# Editing a nanobody against oxaloacetate decarboxylase

Our target is oxaloacetate decarboxylase from Bacillota, possibly a single domain of it: MNQYEVEIDGKLYRVTIEEISENERTEPKNNNNNENNAQQQQASPSTEQAQPAPAPSSGSGQNVTAPMPGNIFKVLAQPGQSVKEGETVVVLEAMKMENEIVAPADGTISAVHVKEGQSVEADDVLFEL

Our starting nanobody, numbered straight along the chain, is: QVQLVESGGGSVQAGGSLRLSCVASGDIYHINRFGWFRQAPGKEREGVAALLVETGTPYYADSVKGRFTVSLDNAKNTVYLQMNSLKPEDTALYYCAALVYTPYSSGSRVLYVYWGQGTQVTVSA

Here is the predicted structure of the unmutated complex.
């Protein structure tokens, strides 16, 4: 049980201690860069303006949903696992084709809502970062 | 950014044929696959046929294999579903879908699916 801390600025660390002891130095800044990178690779951040609104893209707490009905063929990550942007987390089988659903940004999987073999509909939440 | 407009639905007697069309417009250059889905009353939406744009490779659900044919006219950006030997069980609202992978950071891709509004097919016994 790690209770390092509490907020300041208005929000802050979720109170659990386990995660951080000393500073991760600039690595957490890397996470922020990944958030930026998640847009820069398109070479024009203008698209993030479009707001098709995937969940709030603050880097964490992001829900990733199924883009179409299908069956979960594989679940390749579990809660607590670190992933990078573009890393396949779930494979959705639809129309007898496998569709890789990737992490939209670097982060740690906070929850996985599906199991292999499960049927899903469009917009069902598959996992959270 | 992709718009899909289906047409060609209607009523037909069992054993008859219909041809559905789906015209794609907008930002169509990244479409990876077209698909046809259907939803019968009281059932979940299910895949019927798909076509991989790069190779023209088709896929069919077992329930329609041999009766339905999917094809693509690249010059018109139109995907077709030819439905032959129709059965009452084929009655459903038929949707066209376009699957797009957005090119994103080297090696990353995000899948988006665009849907049409659906066109009704009714097959009378």
């Amino acid at each position: 049980m790690n209770q390092y801390e509490v907020e300041i600025d208005g929000k802050l660390y979720r109170v659990t201690i386990e995660e951080i002891s000393e500073n991760e130095r600039t690595e957490p800044k890397n996470n922020n860069n990944n958030e930026n990178n998640a847009q820069q690779q398109q070479a024009s951040p203008s698209t993030e303006q479009a707001q098709p609104a995937p969940a709030p893209s603050s880097g964490s707490g992001q829900n990733v949903t199924a883009p179409m009905p299908g069956n979960i063929f594989k679940v390749l990550a579990q809660p607590g696992q670190s992933v990078k942007e573009g890393e396949t987390v779930v494979v959705l089988e639809a129309m007898k084709m496998e569709n890789e659903i990737v992490a939209p940004a670097d982060g740690t999987i906070s929850a996985v809502h599906v199991k292999e073999g499960q049927s899903v509909e469009a917009d069902d939440v598959l996992f959270e970062l | 950014q992709v718009q899909l407009v289906e047409s060609g639905g209607g009523s037909v007697q069992a054993g008859g044929s219909l041809r559905l069309s789906c015209v794609a417009s907008g930002d169509i250059y990244h479409i990876n696959r077209f698909g046809w889905f259907r939803q019968a009353p009281g059932k979940e939406r299910e895949g019927v046929a798909a076509l991989l744009v790069e190779t023209g490779t088709p896929y069919y659900a077992d329930s329609v294999k041999g009766r339905f044919t999917v094809s693509l006219d690249n010059a018109k950006n139109t995907v077709y579903l030819q439905m032959n030997s129709l059965k009452p069980e084929d009655t459903a609202l038929y949707y066209c879908a376009a699957l797009v992978y957005t090119p994103y950071s080297s090696g990353s891709r995000v899948l988006y699916v665009y849907w049409g509004q659906g066109t009704q097919v009714t097959v009378s016994a």

Every structure we discuss, and every gain, loss or tie in binding, is computed rather than measured.

## 1. S106N+V113Y

We begin in the binder's CDR3 with S106N+V113Y. The starting design, our first baseline, cannot be placed reliably on the target, so we cannot say what either old residue touches.

With this variant, predicted affinity falls below the baseline. The placement stays uncertain, leaving no contacts to explain the drop, and we discard both edits.

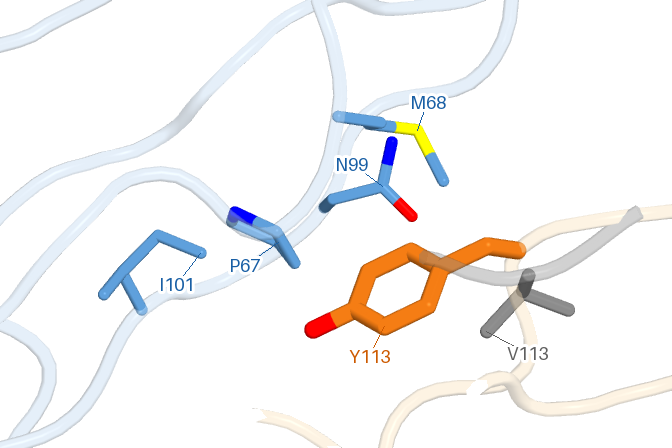
V113Y near target P67, M68, N99 and I101, with the old side chain in gray, the new one in orange and target residues in blue. Here and below, any dashes link polar atoms that lie close in one sampled model; the description keeps to bonds found in a majority of the models.

## 2. S105D

Next, S105D puts a negative charge into CDR3, replacing a serine whose partners are likewise unknown.

Once S105D is made, the modelled interaction is about as strong as before. There is still no dependable binding geometry to interpret, and we keep the starting design.

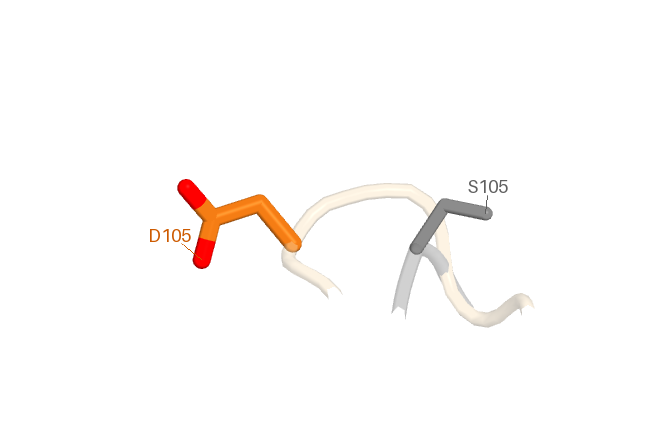
S105D, with no target residue close enough to be drawn.

## 3. T102I+P103Y

Still in CDR3, T102I+P103Y replaces a threonine and a proline, neither with known contacts, by two larger residues.

For binding to the target, the pair is predicted to be beneficial, and we now have a pose to read. Binder I102 rests against target L12, Y13 and R14. Binder Y103 lies against target K11 and Y13, and its backbone hydrogen-bonds to that of L12.

These target residues form a strand. Isoleucine and tyrosine both suit extended backbones, and removing proline frees an amide NH, so the loop may now pair more easily with the strand's edge. We cannot divide the credit, and both edits enter the baseline.

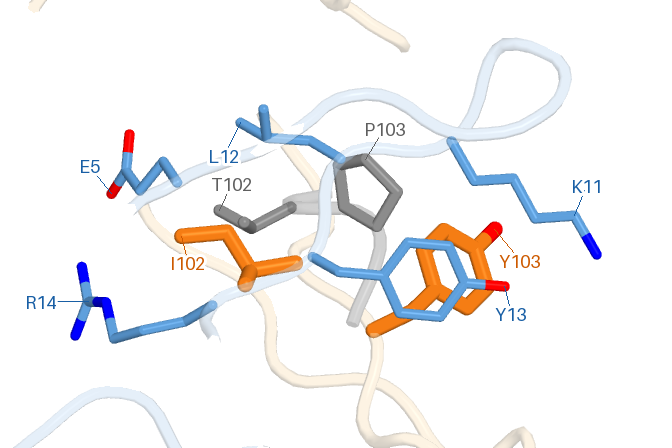
T102I+P103Y beside target E5, K11, L12, Y13 and R14.

## 4. S105K

We return to binder position 105 with S105K. The serine now just grazes target Y13 and Q41.

For the S105K variant, predicted binding deteriorates. The lysine finds no lasting partner, and the nanobody moves, so that H30 in CDR1 loses its hydrogen bond to target E7 and its packing with E7 and L12. Perhaps the long, charged side chain is hard to accommodate in the earlier arrangement. Serine stays.

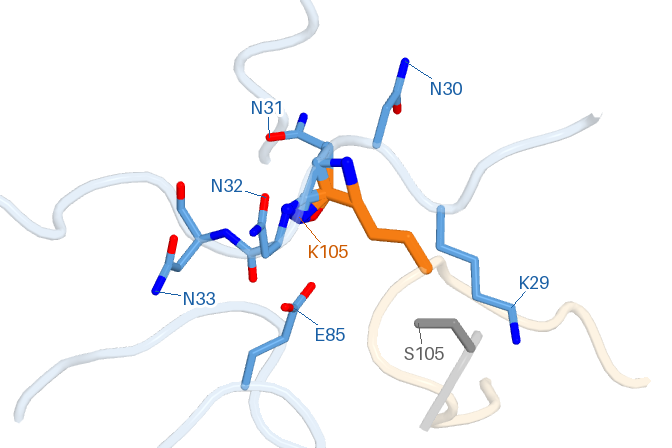
S105K with target K29, N30, N31, N32, N33 and E85.

## 5. V100L+R109K

This candidate makes two conservative CDR3 edits, V100L+R109K. Binder V100 brushes target L12, while binder R109 lightly touches target E100 and V102.

As a variant of the baseline, V100L+R109K is expected to be a weaker binder. The new residues keep those faint contacts, and the losses appear elsewhere: binder Y59 leaves target M95 and K96, and binder Y112 loses a hydrogen bond to target R14. A subtle change in loop shape could be responsible, but we cannot assign it to either edit. We keep neither.

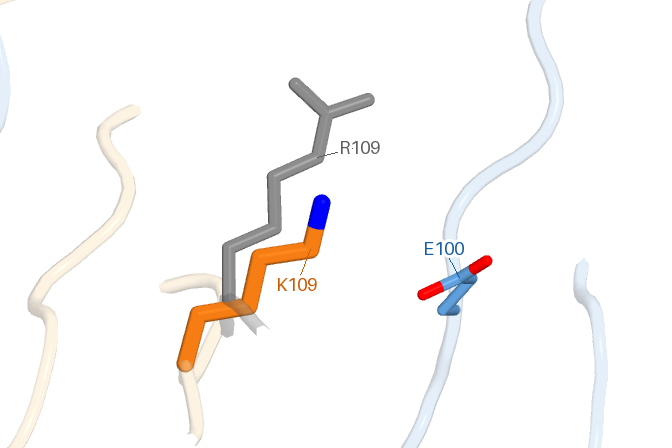
R109K beside target E100.

## 6. Y103D

Now consider Y103D in CDR3. The tyrosine lies against target K11 and Y13 and makes the backbone hydrogen bond to L12.

The variant's computed affinity is lower than the baseline's. Aspartate holds no stable contact, the binder repositions, and its H30 again parts from target E7 and L12. Although aspartate could in principle pair with target K11, the broad aromatic surface seems to matter more, perhaps by holding the backbone in register. We retain tyrosine.

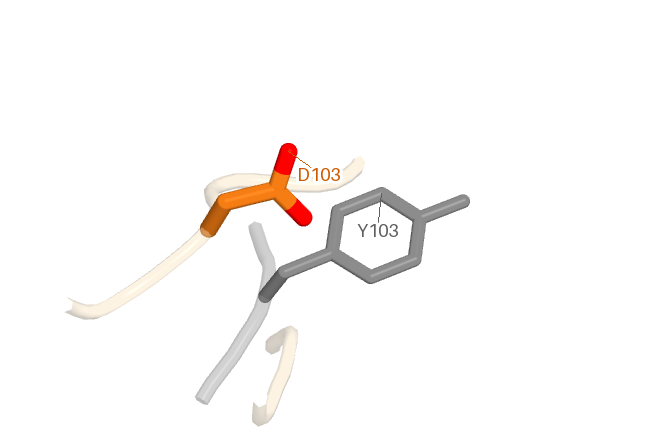
Y103D, with no target residue near enough to show.

## 7. Y59F

Moving to CDR2, Y59F removes just the hydroxyl from a tyrosine that leans on target M95 and K96.

Once Y59F is made, the predicted interaction is undermined, and the binder can no longer be placed with confidence. The hydroxyl may help position the ring or suit a partly exposed site, but the packing contacts alone do not explain the loss. Y59 remains.

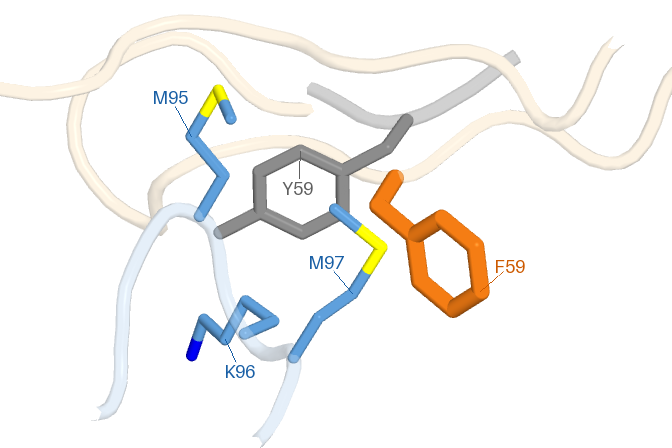
Y59F near target M95, K96 and M97.

## 8. V100Y+Y101L

Back in CDR3, we have V100Y+Y101L. Binder V100 has only marginal contact with target L12, and binder Y101 hydrogen-bonds to target N99.

For binding to the target, this pair is predicted to be severely detrimental, and no reliable pose survives. Leucine has no side-chain group for hydrogen bonding, and tyrosine may be too bulky for the valine's place. Either or both could matter, and we drop the pair.

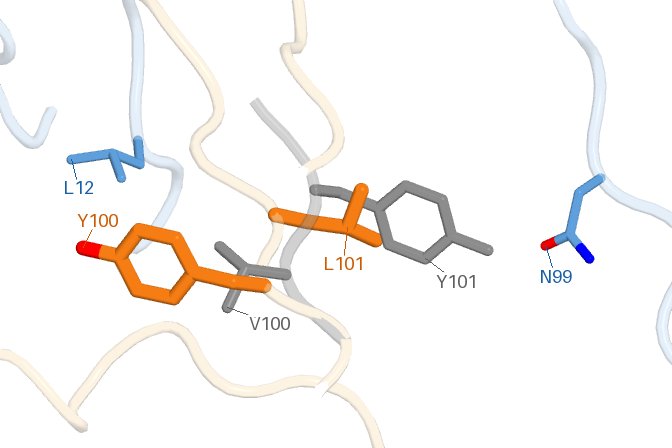
V100Y+Y101L overlaid on the baseline pose, with target L12 and N99.

## 9. R33I

In CDR1, R33I exchanges a long, charged side chain for a branched hydrophobic one. The arginine sits against target M97.

For the R33I variant, modelled binding worsens, and the placement becomes uncertain. Isoleucine is a chemically reasonable neighbor for methionine, so that contact offers no explanation. The baseline is unchanged.

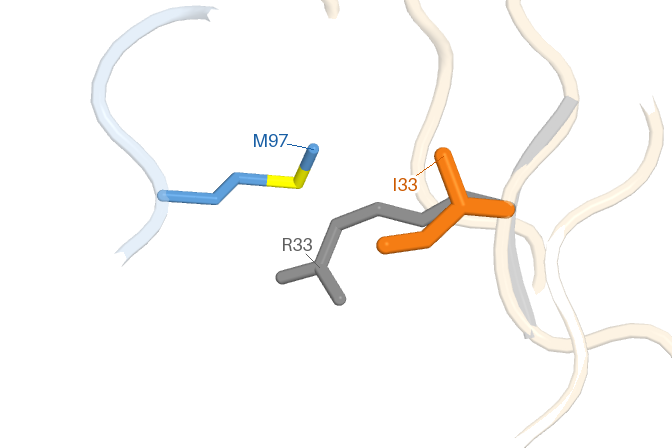
R33I overlaid on the baseline pose, beside target M97.

## 10. R109N

R109N shortens and neutralizes the CDR3 arginine that skims target E100 and V102.

As a variant of the baseline, R109N is predicted to be a much weaker binder, with no trustworthy pose. The positive charge may help near target E100, or arginine may support the loop itself. Lysine kept the charge in candidate 5 and also lost ground, though alongside another edit. Such light contacts do not account for so large an effect, and we keep R109.

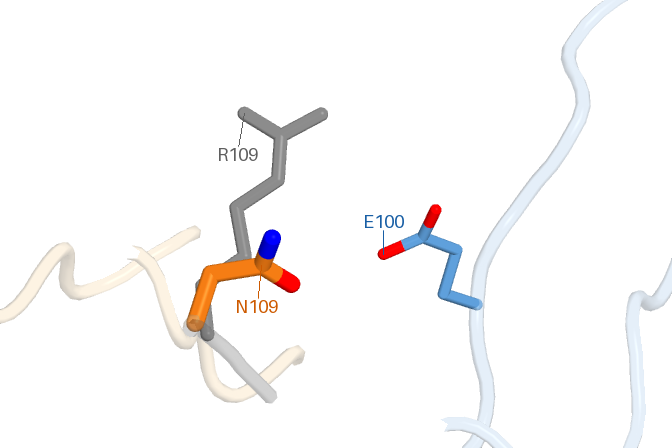
R109N overlaid on the baseline pose, beside target E100.

## 11. V110N

One step along CDR3, V110N puts a polar amide in place of a valine that has no persistent contact with the target.

With this variant, predicted affinity rises above the baseline. Binder N110 nestles against target V102, and R45 in the binder's framework gains a backbone hydrogen bond to target E121. Asparagine allows backbone shapes that valine disfavors, so it may let the loop settle closer and seat the framework better. V110N joins the baseline.

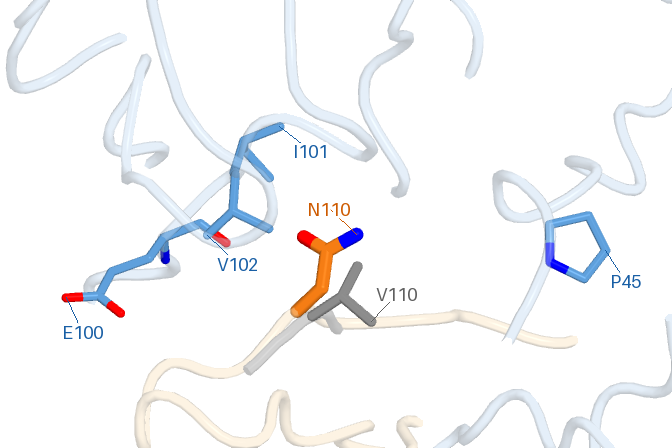
V110N with target P45, E100, I101 and V102.

## 12. Y59V+V113I

Y59V+V113I edits two loops at once. In CDR2, Y59 contacts target M95 and K96, and in CDR3, V113 contacts target P67 and M68.

Once these edits are made, the computed interaction is greatly weakened, and the pose becomes unreliable. Since even phenylalanine fared worse at binder position 59, losing the tyrosine is a plausible cause. Crowding by the isoleucine remains possible too. Neither edit goes forward.

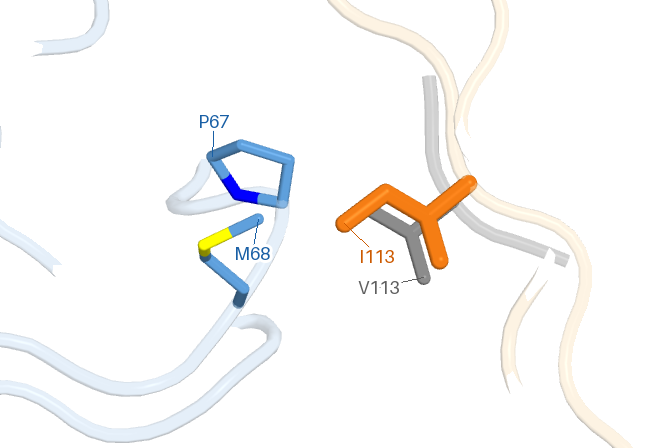
V113I beside target P67 and M68.

## 13. L111T

L111T puts a smaller, more polar residue into CDR3, where the leucine spans target P67, M68 and N99.

For binding to the target, L111T is expected to be detrimental. Threonine reaches only P67. The likely reason is that leucine's longer nonpolar side chain covers a patch that threonine leaves partly bare, so we keep leucine.

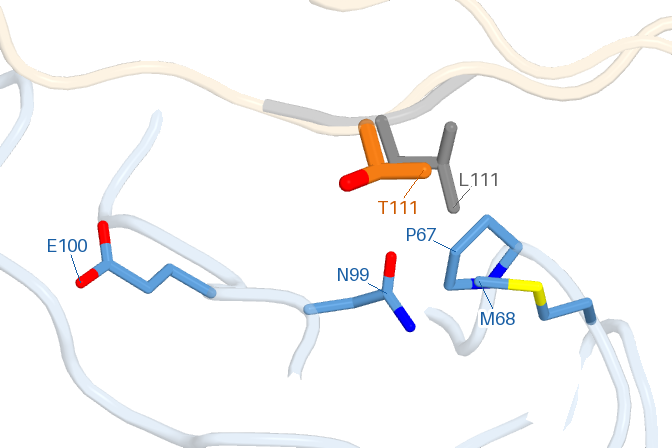
L111T with target P67, M68, N99 and E100.

## 14. N110H

We revisit binder position 110 with N110H, putting a ring in place of the amide that rests on target V102.

For the N110H variant, predicted binding declines. Histidine still touches V102, so the contacts do not show us why. With asparagine ahead of both valine and histidine, this spot may prefer a compact polar group. N110 stays.

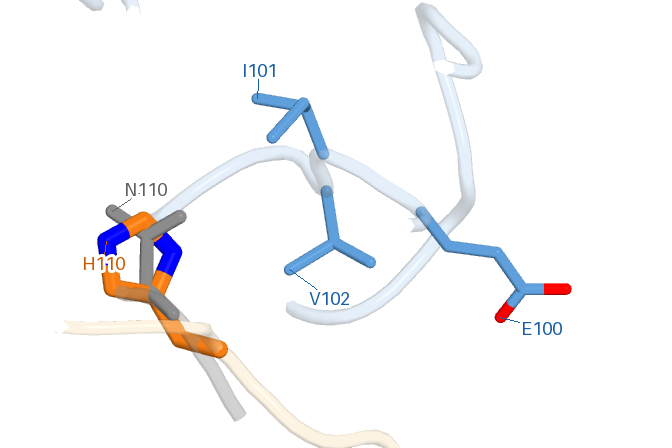
N110H with target E100, I101 and V102.

## 15. Y103T

Y103T gives binder position 103 a small, strand-friendly residue. The tyrosine, recall, contacts target K11 and Y13 and pairs with the backbone of L12.

As a variant of the baseline, Y103T is modelled as a far weaker binder. Threonine keeps no consistent contact, the nanobody changes position, and its H30 comes away from target E7 and L12. This echoes Y103D and suggests that an available backbone NH is not enough without a large side chain to anchor it. We keep Y103.

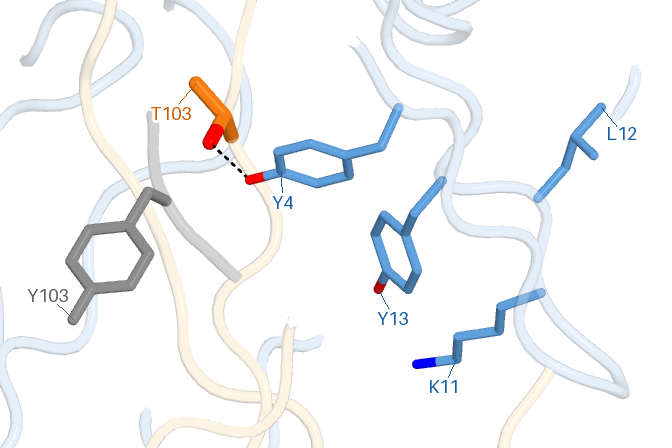
Y103T with target Y4, K11, L12 and Y13.

## 16. L99N

Near the start of CDR3, L99N replaces a leucine that presses against target M68 with a polar residue of similar size.

The variant's predicted affinity is far below the baseline's. The asparagine only grazes M68, the binding geometry changes, and binder N110 loses target V102. An amide is probably a poor substitute for hydrocarbon beside this methionine, and loosening that contact may unseat the loop. Leucine stays.

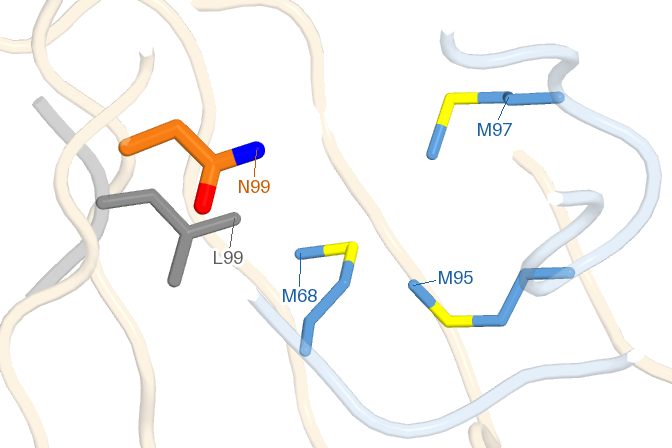
Binder edit L99N with target M68, M95 and M97.

## 17. H30S+Y112E

Next comes H30S+Y112E. In CDR1, H30 hydrogen-bonds to target E7 and lies against E7 and L12. In CDR3, Y112 has no regular target partner in the current baseline.

Once the pair is introduced, the modelled interaction weakens. Binder S30 merely brushes target V15, and binder E112 finds no partner. The nanobody also moves, with its I102 leaving target L12 and R14 and its Y103 leaving target K11. Histidine may help hold the binder along this strand, but we cannot separate its loss from the added charge. We discard both edits.

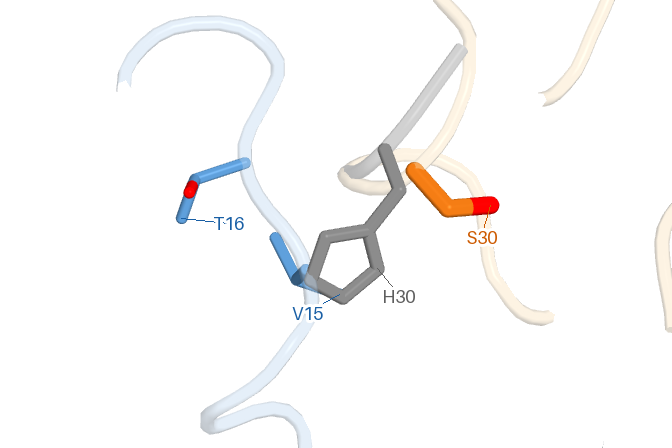
H30S with target V15 and T16.

## 18. R33I

Here we try R33I on the baseline that carries N110. As before, the CDR1 arginine contacts target M97.

For binding to the target, R33I is now predicted to be beneficial. Isoleucine keeps the M97 contact, binder A50 and Y59 also close around that methionine, and framework D62 forms a salt bridge with target K96. In exchange, binder Y104 loses target G86, and binder V113 loses target M68.

Removing the long, charged arginine plausibly makes a snugger hydrophobic pocket for M97. Yet the same edit lost ground in candidate 9, and the two backgrounds differ only by V110N. We infer that the pocket pays off only with the seating that N110 allows. R33I is carried forward.

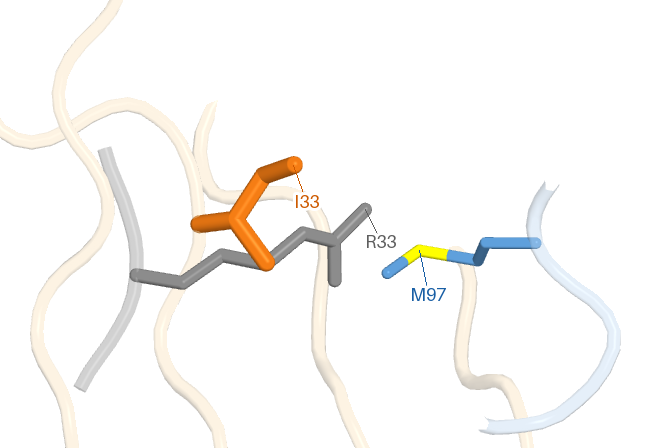
R33I beside target M97.

## What this target asks of a binder

Our best design carries R33I+T102I+P103Y+V110N. It is predicted to bind far better than the start, although its modelled interface is only moderately confident.

Its sequence is: QVQLVESGGGSVQAGGSLRLSCVASGDIYHINIFGWFRQAPGKEREGVAALLVETGTPYYADSVKGRFTVSLDNAKNTVYLQMNSLKPEDTALYYCAALVYIYYSSGSRNLYVYWGQGTQVTVSA

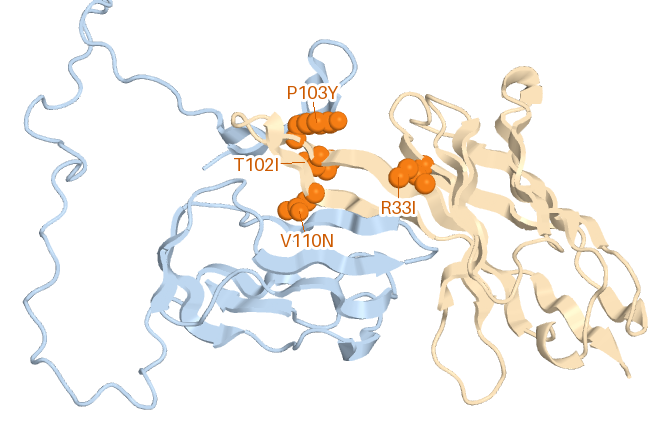
The whole final complex, with the target in pale blue, the binder in pale orange and side chains that differ from the start as orange spheres.

First, the predictions favor gripping the target strand from K11 to R14. That means a large aromatic residue at binder position 103, with its backbone bonded to target L12, and isoleucine beside it at 102. Binder H30 adds a hydrogen bond to target E7.

Second, they favor nonpolar cover for the target's methionines and prolines. Binder L99, L111 and V113, with framework F37 and W115, cover target P67, M68 and P69. Binder I33, A50 and Y59 surround target M97, while F37 and A50 meet target M95.

Third, they favor polar contacts around that cover. Binder N110 and S108 hydrogen-bond to the backbones of target V102 and G86, respectively, and binder Y104 rests on target E85, V102 and P104. Binder D62 pairs with target K96, and binder R45 has its backbone hydrogen bond to target E121. Binder E44 sits near the like charge of E121, but no candidate tests it.

The predictions argue against small polar residues at binder positions 99, 103 and 111, against lysine at 105 or histidine at 110, and against replacing Y59 or R109. They also favor judging each edit in its context, since isoleucine at 33 helps only once asparagine is in place at 110.